Mutating a minibinder against a Bifidobacterium nucleoside triphosphate pyrophosphohydrolase

Target sequence: MRHIIEAAGGIVYRMTSSVSAPKVPGSPGEAIPTDGTPDDGTLGGGPRIDDLEVCLVHRPRYDDWSWPKGKLEPNESHRHAAAREIEEETGRAVRLGARLGETEYPLDAEGHKGKKAHGVGGDIKHVMYWMAQLLDDSQISRRSAAFGPVLTADPHEIDERRWLPVRAARKLLSHSQDRDILDAFVDRIEESAGAATLILVRHAKAEPRKQWRGTDGDRPITPKGASAAYGLVRELSCFSPSRLVSSPWLRCIQTLEPYAFHTRIPLTTAEELTEDAFADDPDRSWNRVLQEMDDCVSRQSTTAICMHRPVIGAMFRHLRPLCASRTQASLLVESSPFMPTGTALVLSLTAGPDGPSIIDVQKVVPLVH

Starting binder: MSRRERFYRDWREMDRTLRRAERLYREIKRLERSGENEERIESLIEQLGQLIRRLERSDNPSLKNAAGFVRPYYDDFKR

Modelled complex:
Amino acid sequence: MRHIIEAAGGIVYRMTSSVSAPKVPGSPGEAIPTDGTPDDGTLGGGPRIDDLEVCLVHRPRYDDWSWPKGKLEPNESHRHAAAREIEEETGRAVRLGARLGETEYPLDAEGHKGKKAHGVGGDIKHVMYWMAQLLDDSQISRRSAAFGPVLTADPHEIDERRWLPVRAARKLLSHSQDRDILDAFVDRIEESAGAATLILVRHAKAEPRKQWRGTDGDRPITPKGASAAYGLVRELSCFSPSRLVSSPWLRCIQTLEPYAFHTRIPLTTAEELTEDAFADDPDRSWNRVLQEMDDCVSRQSTTAICMHRPVIGAMFRHLRPLCASRTQASLLVESSPFMPTGTALVLSLTAGPDGPSIIDVQKVVPLVH
Amino acid sequence: MSRRERFYRDWREMDRTLRRAERLYREIKRLERSGENEERIESLIEQLGQLIRRLERSDNPSLKNAAGFVRPYYDDFKR
Repeated sequence: MRHIIEAAGGIVYRMTSSVSAPKVPGSPGEAIPTDGTPDDGTLGGGPRIDDLEVCLVHRPRYDDWSWPKGKLEPNESHRHAAAREIEEETGRAVRLGARLGETEYPLDAEGHKGKKAHGVGGDIKHVMYWMAQLLDDSQISRRSAAFGPVLTADPHEIDERRWLPVRAARKLLSHSQDRDILDAFVDRIEESAGAATLILVRHAKAEPRKQWRGTDGDRPITPKGASAAYGLVRELSCFSPSRLVSSPWLRCIQTLEPYAFHTRIPLTTAEELTEDAFADDPDRSWNRVLQEMDDCVSRQSTTAICMHRPVIGAMFRHLRPLCASRTQASLLVESSPFMPTGTALVLSLTAGPDGPSIIDVQKVVPLVH
Repeated sequence: MSRRERFYRDWREMDRTLRRAERLYREIKRLERSGENEERIESLIEQLGQLIRRLERSDNPSLKNAAGFVRPYYDDFKR
């Protein structure tokens, strides 16, 4: 019987040592060039390929160079495995960006250089890949309790790490599928992909309205809802949100508060995201979400925002036209309930000619027991 | 005690318990990598099993639900 062995990894990148990271507008003591405006059709402010290094790892068992990756652990998503394996094998903590793609190969072809061998009816390894940015020390400190502990890779498994310009990395990579993933990374950089991310969260399962005697705003999440909120802590930590926004209703607050607790990031409430405010003026609700998207793009940061079912449905209508592809737009479904309680959608953002553009959409469904 | 205070107390107890299970799991994996002491590994696996049984008997619904999160860690070593 054929079994699928699930694994994940990614391409972590940094600015070259001779080039500073792209400047953020308003940096202390920095002048912002005015004659560099992108009115010649150039979009985004992300790094150029020539200014980047990527990290490869060497496996002495196979004498090969590849991307950091490894098998999922129990209770682990591909996202968490990707960030964990990158840290284990490169020694560098990361936050995830957009997906780069997937590979499959027969397990008995592991480590074969040159042309990919076609397997027989044995086990298949399936690997999902993300692009990833380095975290600084304050980001690591803030998110480490939410993410969990990471073991250092055994030197017998990984004995060397190399940071290389993209062209040199392509030459050093041992396998054609790894070069395909590098090509996908180049495509992402050329579409100005970075770390700008909005995470939409539908509050976890709440006590049924029929059984609740208090005001609706005070209706709390259930024990099963708490399990989903717990699972979201790890999932959110993969993207390292620095800003948390919620409807002020208790069920939304309770869904994000475990992450806020572990990271010590304050939870900001937004009245315009309540069901009542949405019913009264849905344009204000959309304008708030759009403002948060714009801020993510300008700061190259991640925001998680927790809302209610009918608000999410209306936001999906506004968000679908911003998606770069019909496949991604289709994940923002048109019919109620739009997404399950206690789940999230991760939207990778870049600057477009008419505002933010959505270049990747990822569904996040935490394990619930 | 308020509903909000009870939520945080219960959540913190669940979090501590699940973090203990995770620490046990990772310590077992570390010992397996190093080729160290099988007796210690089996003791830690038994602690995971004892933790599952304690959670399943709890009067706290959040802790009972937590048994479902711990069981995959234990099962990974028991096949």

Every structure and binding outcome here was predicted by computation, and none was measured.

(1) The starting binder served as the reference. The first mutant combined M to R at position 14, L to R at position 18 and D to E at position 76. M14 and L18 had both rested against target Y230, and D76 against target P74. The predicted affinity call was sharply down. No reliable binding pose emerged, so there were no new contacts to inspect. Crowding two positive charges onto a hydrophobic contact may have been costly, though the mutations were not tested separately.

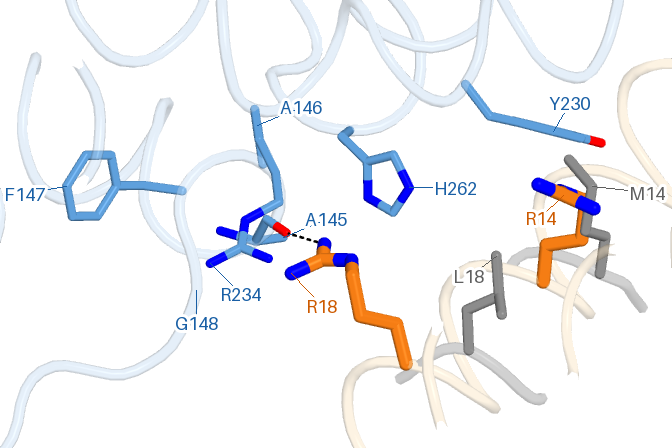
L to R at position 18 and M to R at position 14 near target Y230, R234 and H262, with old side chains gray, new ones orange and target residues blue. The close-ups each come from a single predicted structure, whose polar contacts are dashed; some don't hold up in repeat predictions, and the text doesn't count them.

(2) Next came F to M at position 7, Y to L at position 8 and R to I at position 26. On the target, F7 had touched I221 and Q254, Y8 had hydrogen-bonded to E257, and R26 had formed a salt bridge with E73 and a hydrogen bond to the P149 backbone. The set greatly weakened predicted affinity. M7 kept only I221, L8 just grazed E257, and I26 lay against target P149 and L151. Smaller aliphatic side chains probably gave up too much surface and polar bonding.

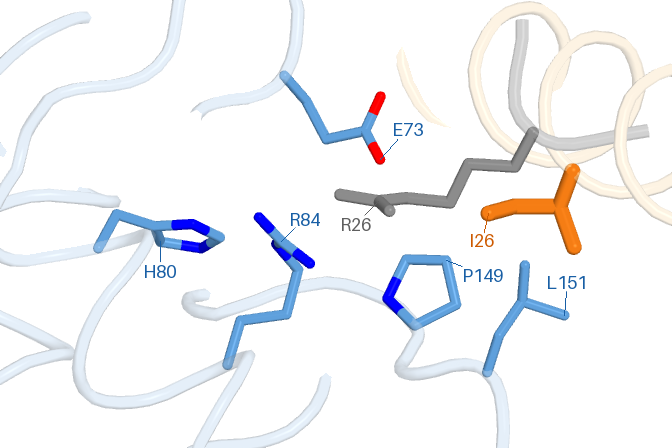
R to I at position 26, with target E73, R84, P149 and L151.

(3) This mutant carried F to Q at position 7, L to Y at position 18, F to G at position 69 and D to E at position 76. F7, L18 and D76 had met target I221 and Q254, Y230, and P74, respectively. F69 had contacted target Y230, L367 and H369, with its backbone hydrogen-bonded to N75. Together, the mutations yielded a far looser binder in the prediction, with no dependable pose. Removing aromatic rings from two separate patches was a plausible cause.

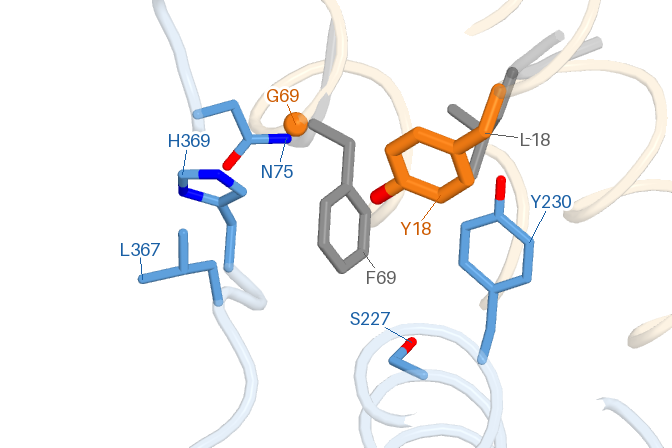
F to G at position 69 and L to Y at position 18, with target N75, Y230, L367 and H369.

(4) The mutations were R to E at position 3, Y to F at position 8, M to F at position 14 and Y to N at position 25. On the target, R3 had leaned on W212, Y8 had bonded to E257, M14 had met Y230, and Y25 had covered E73 and P74. Computed affinity went steeply down. F14 still reached Y230 and F8 touched target E257 and F261, but without a hydroxyl F8 could not make the hydrogen bond. E3 and N25 made only glancing contact. Those losses likely outweighed the added aromatic packing.

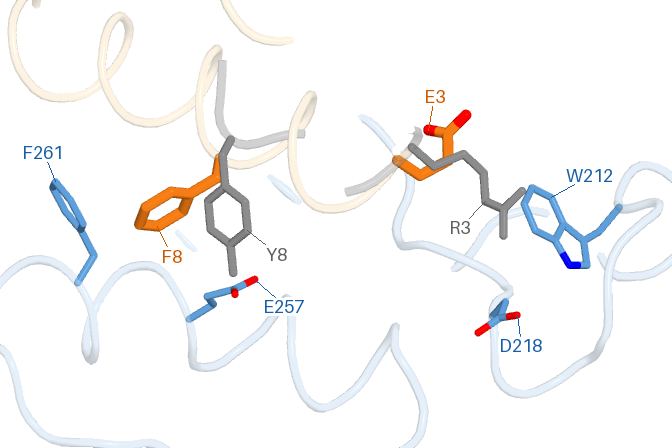
R to E at position 3 and Y to F at position 8, with target W212, E257 and F261.

(5) Here M to V at position 14 joined R to I at position 19 and R to H at position 33. M14 had touched target Y230, R19 had hydrogen-bonded to the backbone of target A145, and R33 had engaged target E88 by salt bridge and T152 through its backbone. The combination was predicted to weaken binding considerably. V14 retained Y230, I19 merely brushed target H262, and H33 bonded to target E157 instead. The arginines' long reach to their polar partners was probably missed.

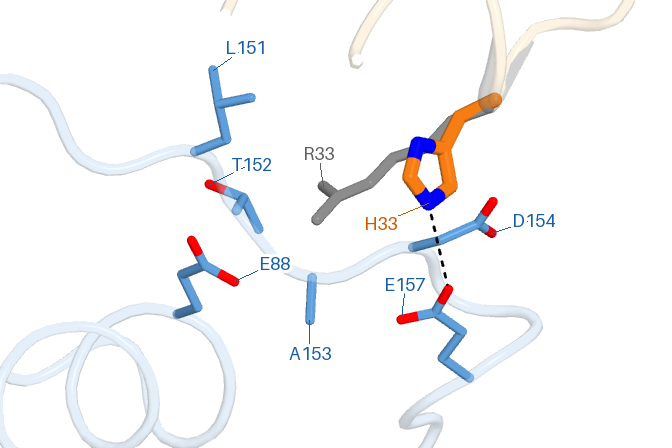
R to H at position 33, with target E88, T152 and E157.

(6) This mutant had F to W at position 7, R to W at position 26 and N to Q at position 65. F7 had sat against target I221 and Q254, and R26 had paired with target E73 while lying near the like-charged R84. N65 had only skimmed target P223, K224, S227 and H369. The result was a tighter predicted binder, which became the reference. W7 kept its contacts and added a hydrogen bond to the I221 backbone. W26 spread across target E73, R84, P149 and L151, while Q65 reached S227 and bonded to the H369 backbone. Broad rings, relief of charge repulsion and a longer amide could each have helped.

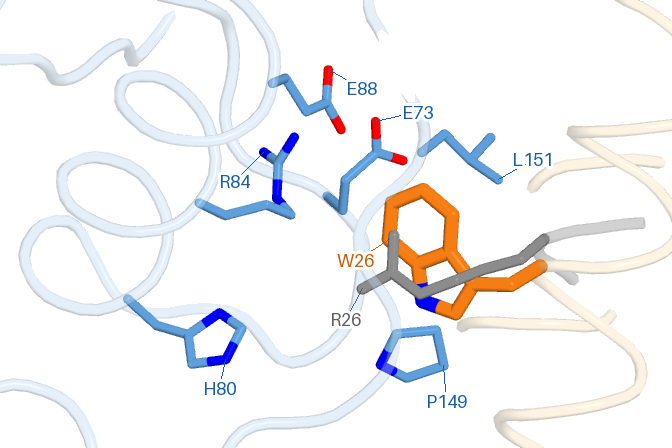
R to W at position 26, with target E73, R84, P149 and L151.

(7) Next were Y to W at position 8, D to Y at position 15 and R to I at position 19. All three old residues had made hydrogen bonds to the target: Y8 to E257, D15 to H262, and R19 to H262 and the A145 backbone. The modelled affinity call was far down, and the pose shifted. W8 still touched E257 and Y15 lay against target Y230 and H262, but the hydrogen bonds were gone and I19 had no lasting partner. Extra bulk apparently could not replace those directional interactions.

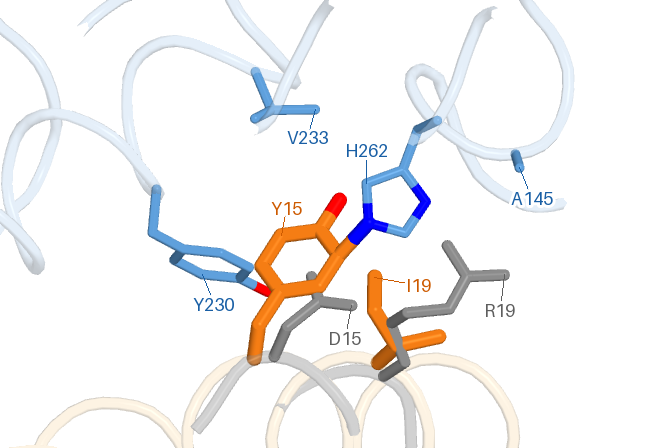
D to Y at position 15 and R to I at position 19, with target A145, Y230 and H262.

(8) The sole mutation was W to Y at position 11, where the tryptophan had contacted target P258 and F261. It improved predicted affinity and was carried into the reference. Y11 kept P258 and traded F261 for target A226 and Y230. Binder W7 also gained A226, and binder M14 regained Y230. The smaller ring may have let the first helix settle more snugly. With nothing else changed, this gain could be assigned to one mutation.

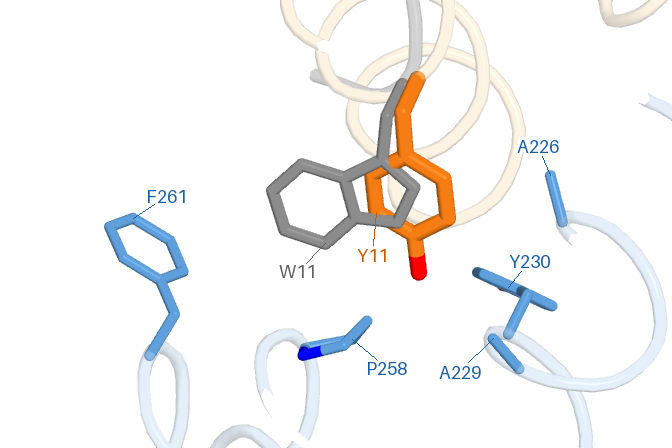
W to Y at position 11, with target A226, Y230, P258 and F261.

(9) This mutant combined W to Q at position 7, Q to N at position 65 and Y to L at position 73. On the target, W7 had contacted I221, A226 and Q254, Q65 had bonded to the H369 backbone, and Y73 had rested on P74 and N75. These changes gave a much looser binder in the model. Q7 touched only target P220, N65 lost the hydrogen bond, and L73 hardly reached its partners. Binder Y8 also let go of target E257. As in mutants 2 and 3, losing the ring at position 7 was a likely contributor.

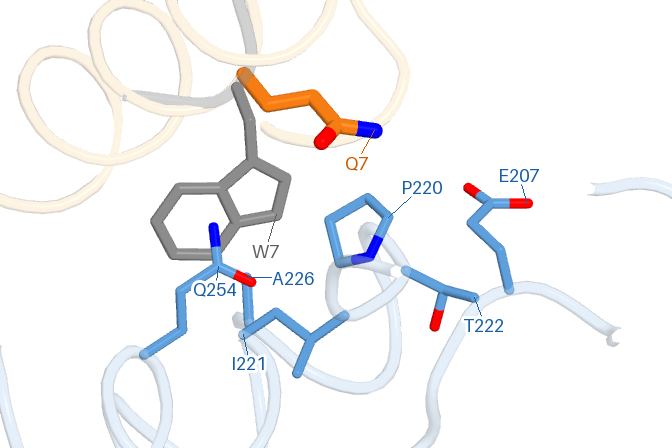
W to Q at position 7, with target P220, I221, A226 and Q254.

(10) The mutations were R to E at position 3, E to S at position 22 and K to E at position 29. R3 had touched target W212, while E22 and K29 had formed salt bridges with target R234 and E73, respectively. Predicted affinity dropped heavily, and the binder adopted a different pose. E3 had no stable contact, S22 landed by target P223 and K224, and E29 sat near the like-charged target E207. Breaking both salt bridges may have removed what held the helix in register.

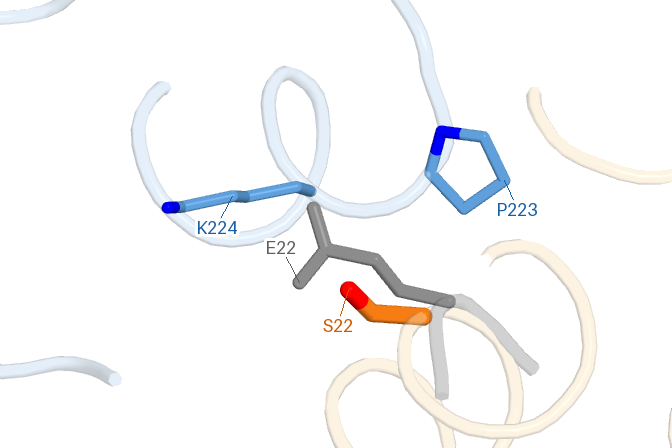
E to S at position 22, with the old binder laid onto the new pose beside target P223 and K224.

(11) The one mutation was I to V at position 52, in the second helix, where the isoleucine had made no consistent target contact. It left predicted affinity essentially as it was, so the reference stayed. V52 did not engage the target either. Some contacts elsewhere rearranged, but a conservative change away from the interface probably mattered little.

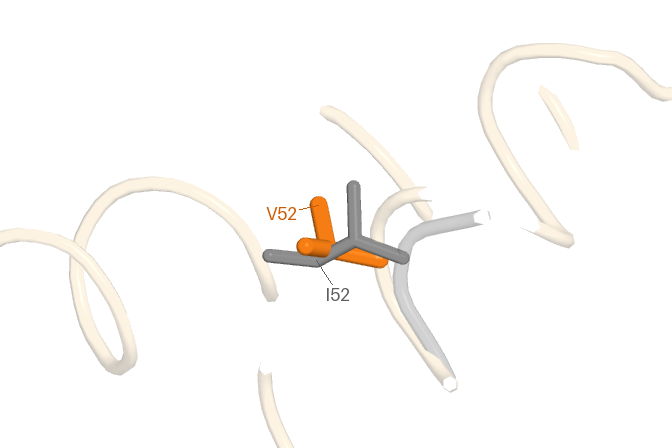
I to V at position 52, with no target residue close enough to draw.

(12) This mutant brought R to A at position 3, Y to F at position 25, S to Q at position 62 and P to N at position 72. On the target, R3 had touched W212, Y25 had bonded to E73 and rested on P74, S62 had grazed P223 and A226, and P72 had met N75. The set yielded a tighter binder in the prediction and became the reference. A3 still touched W212 and F25 covered E73 and P74, suggesting that neither the charge nor the hydroxyl was essential. Q62 made fuller contact with P223 and A226, and N72 hydrogen-bonded to target N75 and H369. The amides plausibly supplied the gain, though neither was isolated.

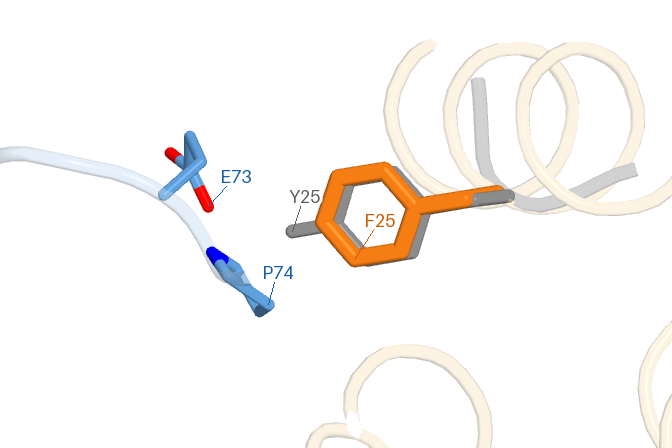
Y to F at position 25, with target E73 and P74.

(13) The mutation was F to Y at position 69, whose ring had contacted target N75, L367 and H369. The computed affinity call was about flat, and the reference was kept. Y69 preserved the backbone hydrogen bond to N75 and exchanged L367 for target Y230. Its hydroxyl formed no new bond, so the two rings seemed roughly interchangeable.

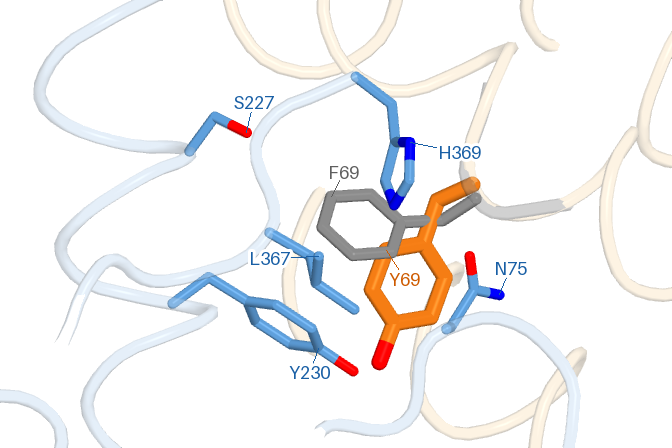
F to Y at position 69, with target N75, Y230, L367 and H369.

The best design was mutant 12, which also carried the mutations of mutants 6 and 8. It had a confidently modelled interface and was predicted to bind far better than the starting binder.

Final binder: MSARERWYRDYREMDRTLRRAERLFWEIKRLERSGENEERIESLIEQLGQLIRRLERSDNPQLKQAAGFVRNYYDDFKR

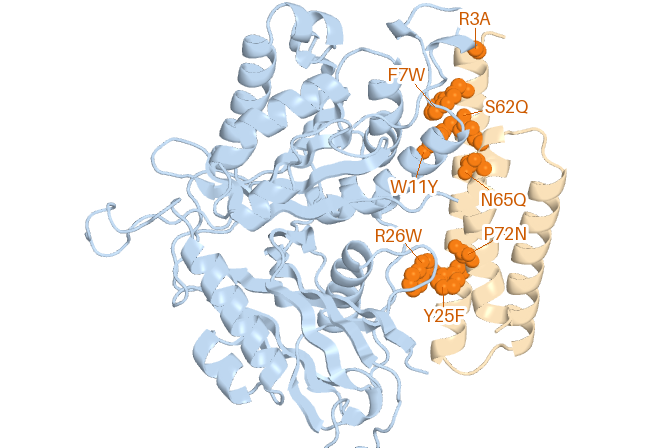
The whole final complex, with the target pale blue, the binder pale orange and side chains that differ from the start as orange spheres.

For this target, the predictions favored aromatic anchors along the binder's first helix: W7 against target I221 and Q254, Y11 against A226 and P258, a ring at 25 over P74, and W26 across P149 and L151. They favored keeping M14 and L18 beside target Y230, along with the polar links from binder Y8 to target E257, D15 to H262, R19 to A145, E22 to R234, K29 to E73 and R33 to E88. On the third helix, they favored amides at 62, 65 and 72, facing target P223, N75 and H369, and aromatic rings at 69 and 73.

The predictions argued against charging the Y230 contact, placing glutamate at 3, removing the aromatic anchors, dropping the hydroxyl at 8 or breaking salt bridges without adding broad packing in return. Most of that evidence came from combined mutations, so it said more about these patterns than about any single position.